# Reshaping a nanobody against an archaeal tRNA intron endonuclease protein

Our target was a protein from Candidatus Marsarchaeota that contains a tRNA intron endonuclease catalytic domain, and the sequence we used may be just one domain of it. The site centered on a strand and an adjoining acidic loop, with hydrophobic residues and lysines nearby.

The target sequence: MSSTLKDFWSIYSIYADLTDQGKKVAYDDELGCILQIKGEKRGYVPLSYDRPLTLKALVEKAKKLEELGWIAVLAIVDEHGTVTYYSVNTRPPSLELLN

The starting binder, a 124-residue nanobody: QVQLVESGGGSVQAGGSLRLSCAASGSTSIIRLMAWFRQAPGKGREGVAVISSGTDYGDAVKGRFTISQDNAKNTLYLQMNSLKPEDTAMYYCAASSVILFDPRDFSEELFRYWGQGTQVTVSS

Structure prediction before any mutation:
């Protein structure tokens, strides 16, 4: 499957998982993130498990989300479409598993 | 960067009509969603109408207001019929790069671009 199709499948997997949890979400095409409407204002950065992400790139995305008022969450989609969520700390950079 | 400018506000007697316009300029290709919000004195800002692939309306205005847009001119409209004194408010045009799958989920926090507003006053 092409990388573009895998990107769409990753976004859809996260959307479906969050919706199954009863959360209201939308996709921000400019930010490339899924945003939680109402409740805790989480912004989900999608990542397929098989793609690289530098810590610098993640921290920059997280800071952008925080500037806009969103809590940054990394959402990793595995090969089966299962999503795992991590809060993104920027000082110091670190990830904390959510749930 | 997107700029939004509202026009068409004014004073009207109850039962009357007004048509608001919102001109979008700048990086308009990023816009996926547009809406009208309003704020009455001493109250919070509330959603009036939203348009994307579909439309939705706040309960207080359903059947009286119609949102529409002219894609060729990047212009958003709000036709307001059967106006009531409780429709008196500052009306704001708003735009977002957010894709909503259900227009009923629109809310203020999804919009990053806002106009300065146009006043609508409805006298009894």
């Amino acid at each position: 499957m092409s990388s573009t199709l895998k990107d769409f499948w990753s976004i859809y997997s996260i959307y479906a998982d969050l919706t199954d949890q009863g959360k209201k979400v939308a996709y921000d095409d400019e930010l490339g993130c899924i945003l939680q409407i109402k409740g805790e204002k989480r912004g989900y950065v999608p990542l397929s498990y098989d793609r690289p992400l530098t810590l610098k790139a993640l921290v920059e995305k997280a800071k952008k989300l925080e500037e806009l008022g969103w809590i940054a969450v990394l959402a990793i989609v595995d090969e089966h479409g299962t999503v795992t969520y991590y809060s993104v700390n920027t000082r110091p950079p670190s990830l904390e598993l959510l749930n | 960067q997107v700029q939004l400018v509202e026009s068409g506000g004014g004073s009207v007697q109850a039962g009357g009509s007004l048509r608001l316009s919102c001109a979008a300029s700048g990086s308009t290709s990023i816009i996926r969603l547009m809406a009208w919000f309003r704020q009455a004195p001493g109250k919070g800002r509330e959603g009036v109408a939203v348009i994307s692939s579909g439309t939705d309306y706040g309960d207080a205005v359903k059947g009286r207001f119609t949102i529409s847009q002219d894609n060729a001119k990047n212009t958003l409209y709000l036709q307001m019929n059967s106006l009531k004194p409780e429709d008196t408010a500052m009306y704001y045009c708003a735009a977002s790069s957010v894709i909503l799958f259900d227009p009923r989920d629109f809310s203020e926090e999804l919009f990053r671009y806002w106009g300065q507003g146009t006043q609508v006053t409805v006298s009894s």

Every structure here was computed, and every verdict on binding was a prediction from the modeled interface rather than a measurement. Residues are numbered sequentially along each chain, not by an antibody scheme.

The target's strand ran from Val25 to Asp28, followed by Asp29 and Glu30 in the loop. The nanobody met this stretch mainly with its CDR3 loop, helped by one CDR1 arginine. Each variant was built on the running best and compared with it.

## Glu109 to Met

We began with binder Glu109, which hydrogen-bonded to the backbone of target Lys38 and rested against Lys41 and Trp70. Relative to the starting design, methionine seemed to leave predicted complex formation unaffected, so we kept glutamate.

Methionine lost that hydrogen bond but lay against target Lys41, Gly69 and Trp70, while binder Ser97 lost its bond to target Glu30. Nonpolar contact may have offset the polar losses.

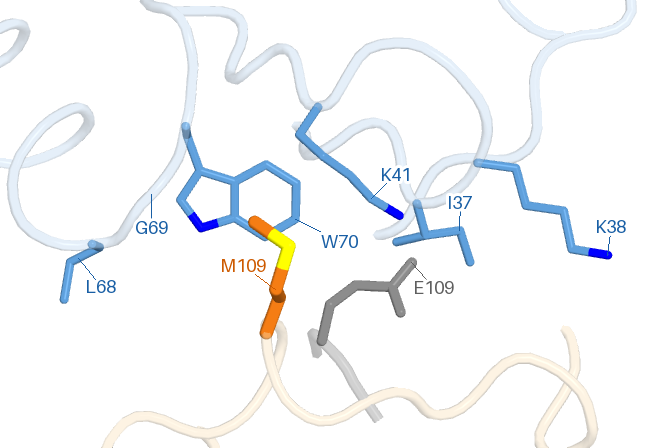
Glu109 to Met near target Lys38, Lys41, Gly69 and Trp70, with the old side chain gray, the new one orange and target residues blue. Here and below, any dashes link polar atoms that lie close in one sampled model; the text goes by what most predictions agree on, which may be fewer bonds.

## Asp105 to Arg

Binder Asp105 lay against target Lys24 and formed a salt bridge with it. When we introduced arginine, we saw looser predicted binding, and set it aside.

The model gave no reliable pose from which to read contacts. Placing a positive charge beside a lysine was a plausible cause.

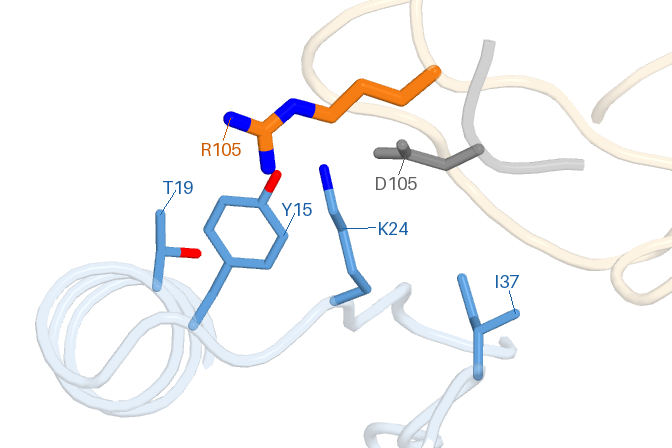
Asp105 to Arg, with target Tyr15, Thr19, Lys24 and Ile37.

## Arg32 to Lys, Val98 to Ser, Glu109 to Pro and Arg112 to Pro

In the binder, Arg32 paired with target Asp29, Val98 touched Asp28, and Glu109 reached Lys38, Lys41 and Trp70. Arg112 made salt bridges to target Asp28 and Glu30 and leaned on Leu68. With all four replaced, the binder was predicted to bind much worse, and the variant was dropped.

It could not be placed with confidence. Two prolines might have distorted CDR3, and one removed a doubly paired charge, but no single replacement could be blamed.

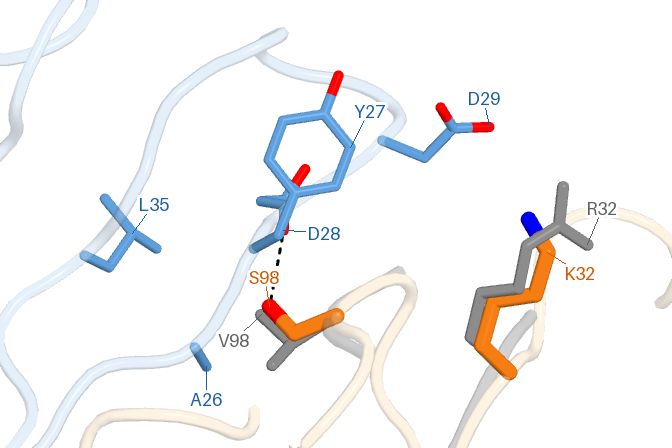
Val98 to Ser and Arg32 to Lys, with target Ala26, Tyr27, Asp28, Asp29 and Leu35.

## Ser107 to Ala

Binder Ser107 only grazed target Ile37. Relative to the running best, alanine appeared to make no difference to predicted complex formation, and serine stayed.

Alanine grazed the same residue, suggesting that the hydroxyl had contributed little.

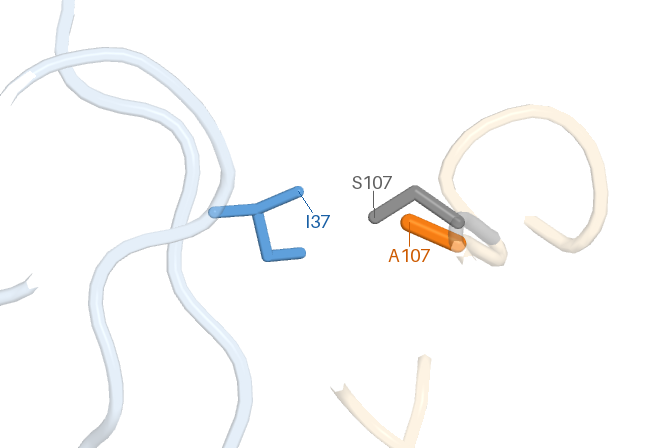
Ser107 to Ala beside target Ile37.

## Val98 to Ala

Binder Val98 sat against target Asp28, at the end of the strand. On introducing alanine, we saw tighter predicted binding, and this became the running best.

Alanine still touched Asp28, and new contacts appeared further along CDR3: Ser107 met target Ile37 and Lys38, and Glu109 met Ile37. Removing two methyl groups probably let the loop settle closer.

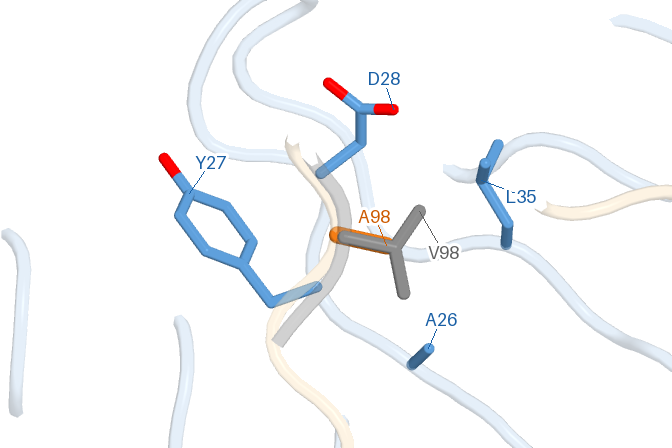
Val98 to Ala, with target Ala26, Tyr27, Asp28 and Leu35.

## Tyr113 to Arg

Binder Tyr113 hydrogen-bonded to target Glu30. With arginine in its place, the binder was predicted to bind better, and we carried the replacement forward.

The hydrogen bond became a salt bridge, and neighboring Arg112 gained contact with target Leu31, although Ala98 eased away from Asp28. A second positive charge likely suited this acidic loop.

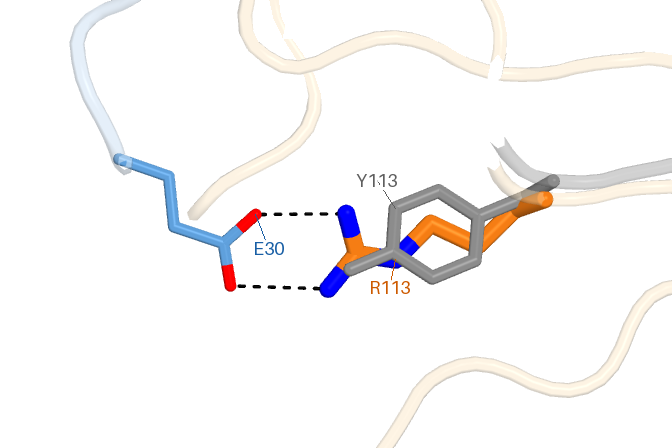
Tyr113 to Arg beside target Glu30.

## Ala98 to Val

Binder Ala98 now only brushed target Ala26, Tyr27 and Asp28. Relative to the running best, restoring valine seemed to disfavor the modeled complex, so alanine remained.

Valine pressed on Asp28, but the binder lost hydrogen bonds from Ser97 to target Glu30 and from the Arg104 backbone to target Lys38. Glu109 also left target Ile37. Extra bulk here apparently cost contacts elsewhere.

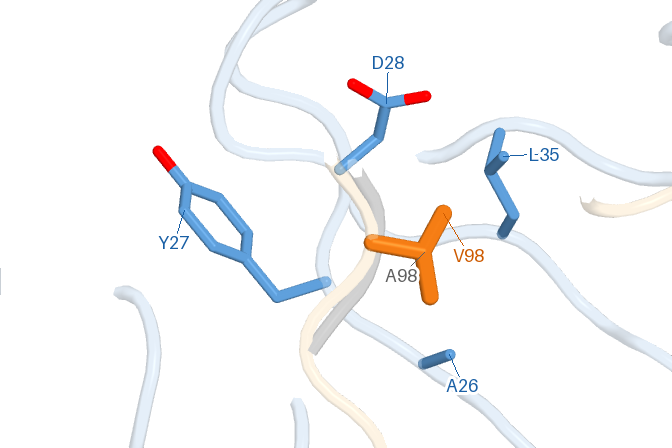
Ala98 to Val, with target Ala26, Tyr27, Asp28 and Leu35.

## Arg112 to Lys

Binder Arg112 bridged target Asp28 and Glu30 while lying against Leu31 and Leu68. When we put in lysine, we saw much looser predicted binding, and kept arginine.

Lysine retained both salt bridges and the Leu68 contact, losing only Leu31, which hardly explained so large a drop. Perhaps arginine's broad, flat guanidinium group fitted the two carboxylates and nearby leucines in a way that a single amine could not.

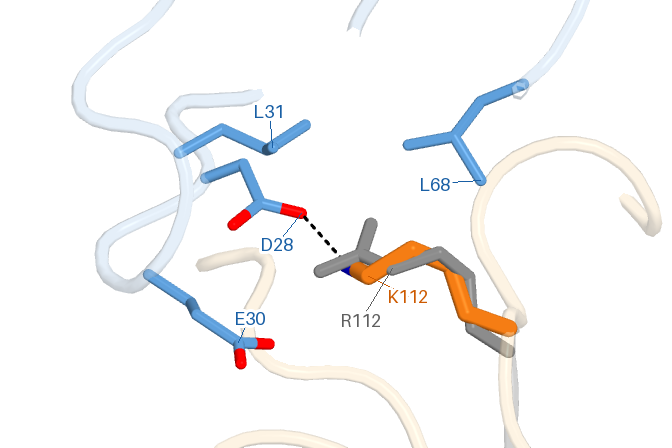
Arg112 to Lys among target Asp28, Glu30, Leu31 and Leu68.

## Ser97 to Lys

Binder Ser97 hydrogen-bonded to target Asp28 and Glu30, touched Glu30, and made a backbone-to-backbone bond with Asp29. With lysine there, the binder was expected to bind far worse, and we discarded it.

No trustworthy pose emerged. Although the charge suited the neighborhood, a long side chain probably could not fit where a small hydroxyl had nestled.

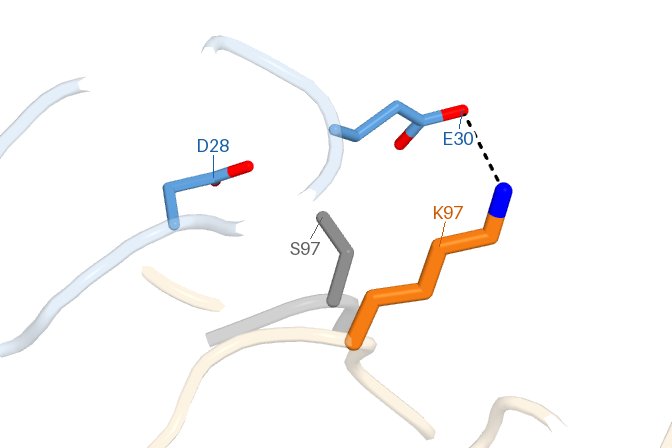
Ser97 to Lys, with target Asp28 and Glu30.

## Arg32 to Lys, Ser97 to Thr, Asp105 to Leu and Ser107 to Thr

Binder Arg32 and Asp105 formed salt bridges with target Asp29 and Lys24, respectively. Ser97 bonded to the target's acidic stretch, and Ser107 touched target Lys38. Relative to the running best, these replacements together seemed to favor the modeled complex, and all four were carried forward.

Both salt bridges gave way to simple packing, Lys32 on Asp29 and Leu105 on Lys24. Thr97 kept serine's contacts except the hydrogen bond to Glu30, and Thr107 lay on target Ile37. Binder Ala98 regained target Asp28, while Arg104 lost its backbone bond to Lys38. Better packing may have outweighed the lost polar bonds, but the credit belonged to the group.

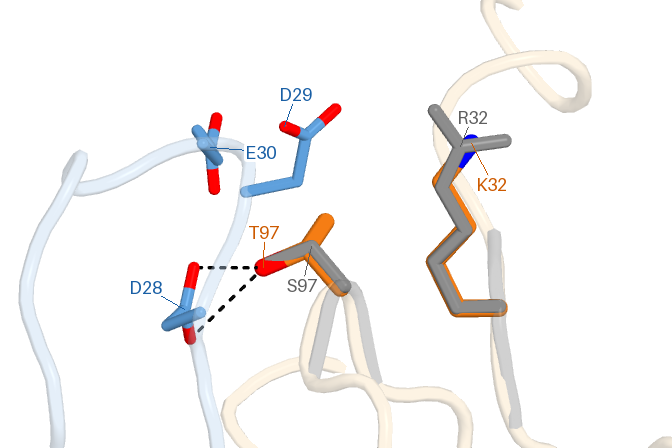
Ser97 to Thr and Arg32 to Lys, with target Asp28, Asp29 and Glu30.

## Ala98 to Gln

Binder Ala98 rested on target Asp28. Introducing glutamine gave much looser predicted binding, so alanine stayed.

The model found no dependable pose. As with valine, the likeliest explanation was too little room beside the target's strand.

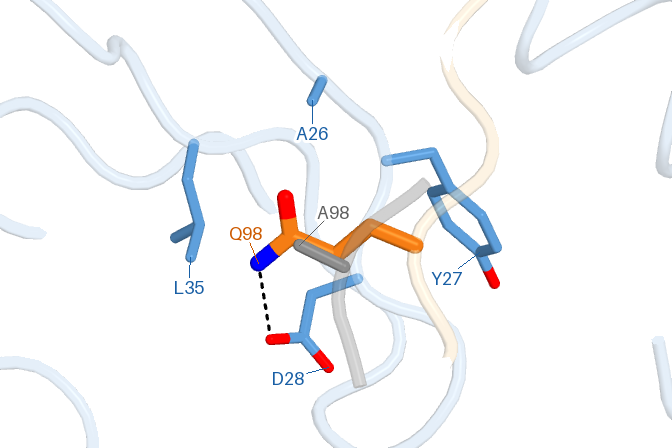
Ala98 to Gln, with target Ala26, Tyr27, Asp28 and Leu35.

## Thr97 to Ser, Ala98 to Val, Phe101 to Pro and Leu105 to Asp

Binder Thr97 engaged target Asp28 through Glu30, while Ala98 touched Asp28, Phe101 touched Tyr15, and Leu105 touched Lys24. With these four replaced, the binder was predicted to bind worse, and the running best stood.

Each new residue kept its predecessor's partners, and Asp105 added a Lys24 salt bridge and contact with target Ile37. However, binder Thr107 and Glu109 left Ile37, and Glu109 lost its bond to the target's Lys38 backbone. This resembled valine's earlier effect, though the other replacements could have contributed.

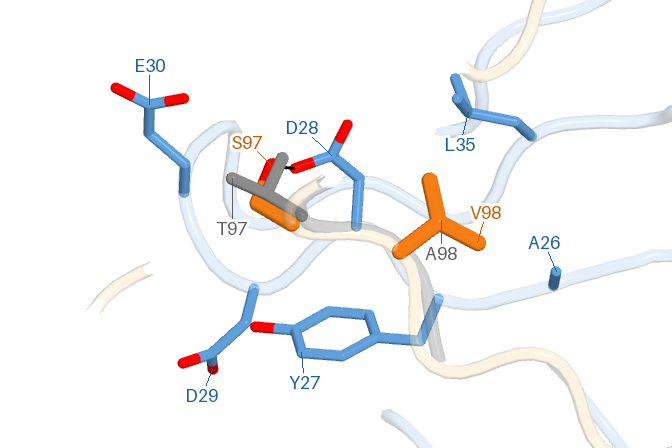
Thr97 to Ser and Ala98 to Val, with target Ala26 through Glu30 and Leu35.

## Ile30 to Gln, Thr97 to Ser, Ala98 to Ile and Arg113 to Tyr

Binder Ile30, in CDR1, skimmed target Glu30, with which Arg113 formed a salt bridge. Thr97 held the target's acidic stretch, and Ala98 touched Asp28. Relative to the running best, this combination seemed to strongly disfavor the modeled complex, and we left it behind.

Gln30 and Ser97 changed little, while Tyr113 made a hydrogen bond in place of the salt bridge. Ile98 additionally reached target Leu35, and Leu105 reached Ile37. But Lys32 left target Asp29, and Glu109 lost Ile37 and the Lys38 backbone. Bulk at 98 and lost charge at 113 were both plausible causes.

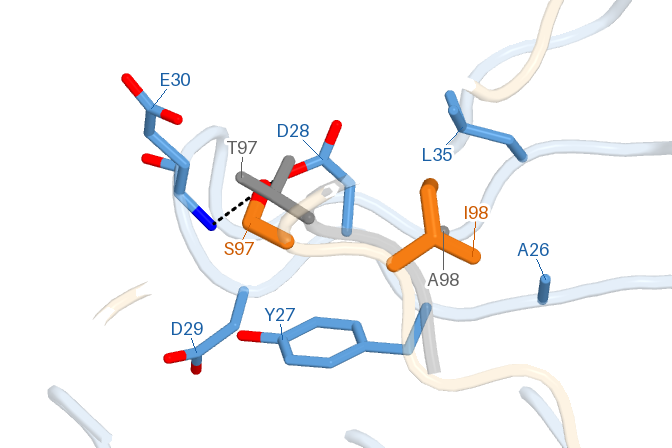
Thr97 to Ser and Ala98 to Ile, with target Ala26 through Glu30 and Leu35.

## Ala98 to Asn, Leu105 to Arg, Arg112 to Asn and Arg113 to Ser

Binder Ala98 and Leu105 lay on target Asp28 and Lys24. Arg112 paired with target Asp28 and Glu30 and touched Leu31 and Leu68, while Arg113 paired with Glu30. When we introduced all four replacements, predicted binding became far looser, and none was kept.

The pose was too uncertain to interpret. The variant had removed both arginines facing the acidic loop, enlarged position 98 and put positive charge near target Lys24, any of which might have hurt.

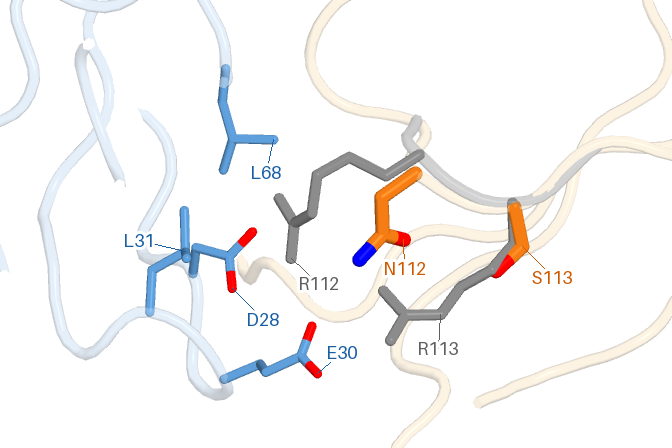
Arg112 to Asn and Arg113 to Ser, laid onto the earlier design's pose, with target Asp28, Glu30, Leu31 and Leu68.

## Ile99 to Leu

Binder Ile99 made a backbone-to-backbone hydrogen bond with target Tyr27. With leucine in place, the binder was expected to bind worse, so we retained isoleucine.

The bond survived, but binder Leu110 lost contact with target Leu35. Isoleucine's beta-branched side chain favors an extended backbone and may have held the loop in better shape.

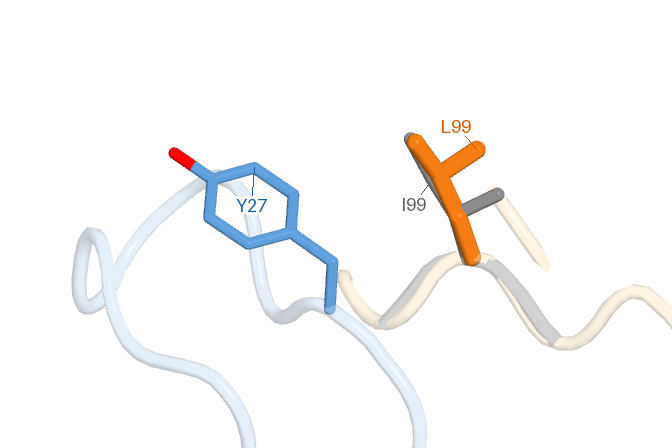
Ile99 to Leu beside target Tyr27.

## Arg104 to Lys

Binder Arg104 scarcely reached target Lys38. Relative to the running best, lysine seemed to leave predicted complex formation unchanged, and arginine stayed.

Lys104 hydrogen-bonded to Lys38 through its own backbone, suggesting that the choice between these side chains mattered little.

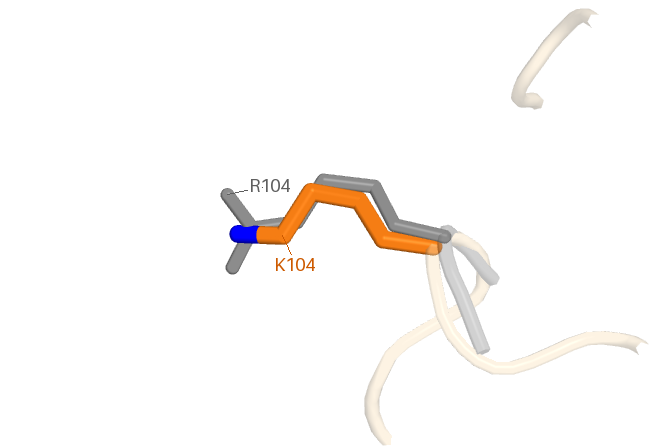
Arg104 to Lys, with no target residue close enough to be drawn.

## The resulting design and what the target wanted

The overall best carried six replacements: Arg32 to Lys, Ser97 to Thr, Val98 to Ala, Asp105 to Leu, Ser107 to Thr and Tyr113 to Arg. It was predicted to bind far better than the start, with a confidently modeled interface.

Its sequence: QVQLVESGGGSVQAGGSLRLSCAASGSTSIIKLMAWFRQAPGKGREGVAVISSGTDYGDAVKGRFTISQDNAKNTLYLQMNSLKPEDTAMYYCAASTAILFDPRLFTEELFRRWGQGTQVTVSS

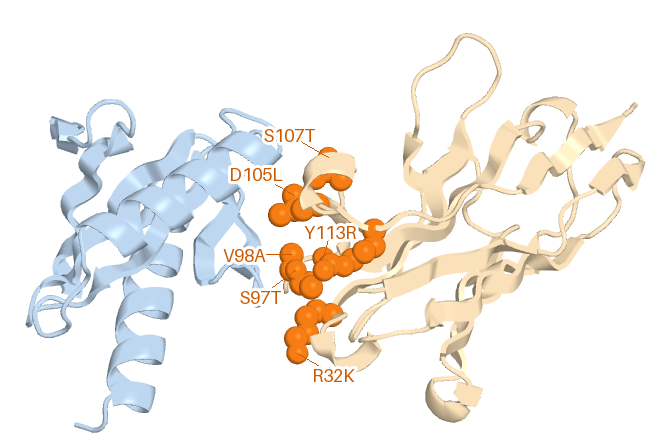
The whole final complex, with the target pale blue, the binder pale orange and side chains that differ from the start as orange spheres.

The predictions favored a CDR3 fitted closely against the target's strand and acidic loop, with backbone bonds from binder 97 to target Asp29 and from binder 99 to target Tyr27. That fit called for a small hydroxyl side chain at 97, alanine at 98 and isoleucine rather than leucine at 99. Arginine was preferred at 112, facing target Asp28 and Glu30, and at 113, facing Glu30.

Around this core, binder Leu100, Phe101 and Leu110 covered target Ala26, Tyr15, Leu35 and Ile37, although only Phe101 was ever replaced, and never alone. Positions 104, 107 and 109 tolerated the single replacements tried, and the salt bridges at 32 and 105 appeared dispensable within the successful group.

The predictions argued against bulk at 98, lysine at 97 or 112, and arginine at 105 beside target Lys24. Positive charge was favored only where it both faced the target's acids and had the shape to fit.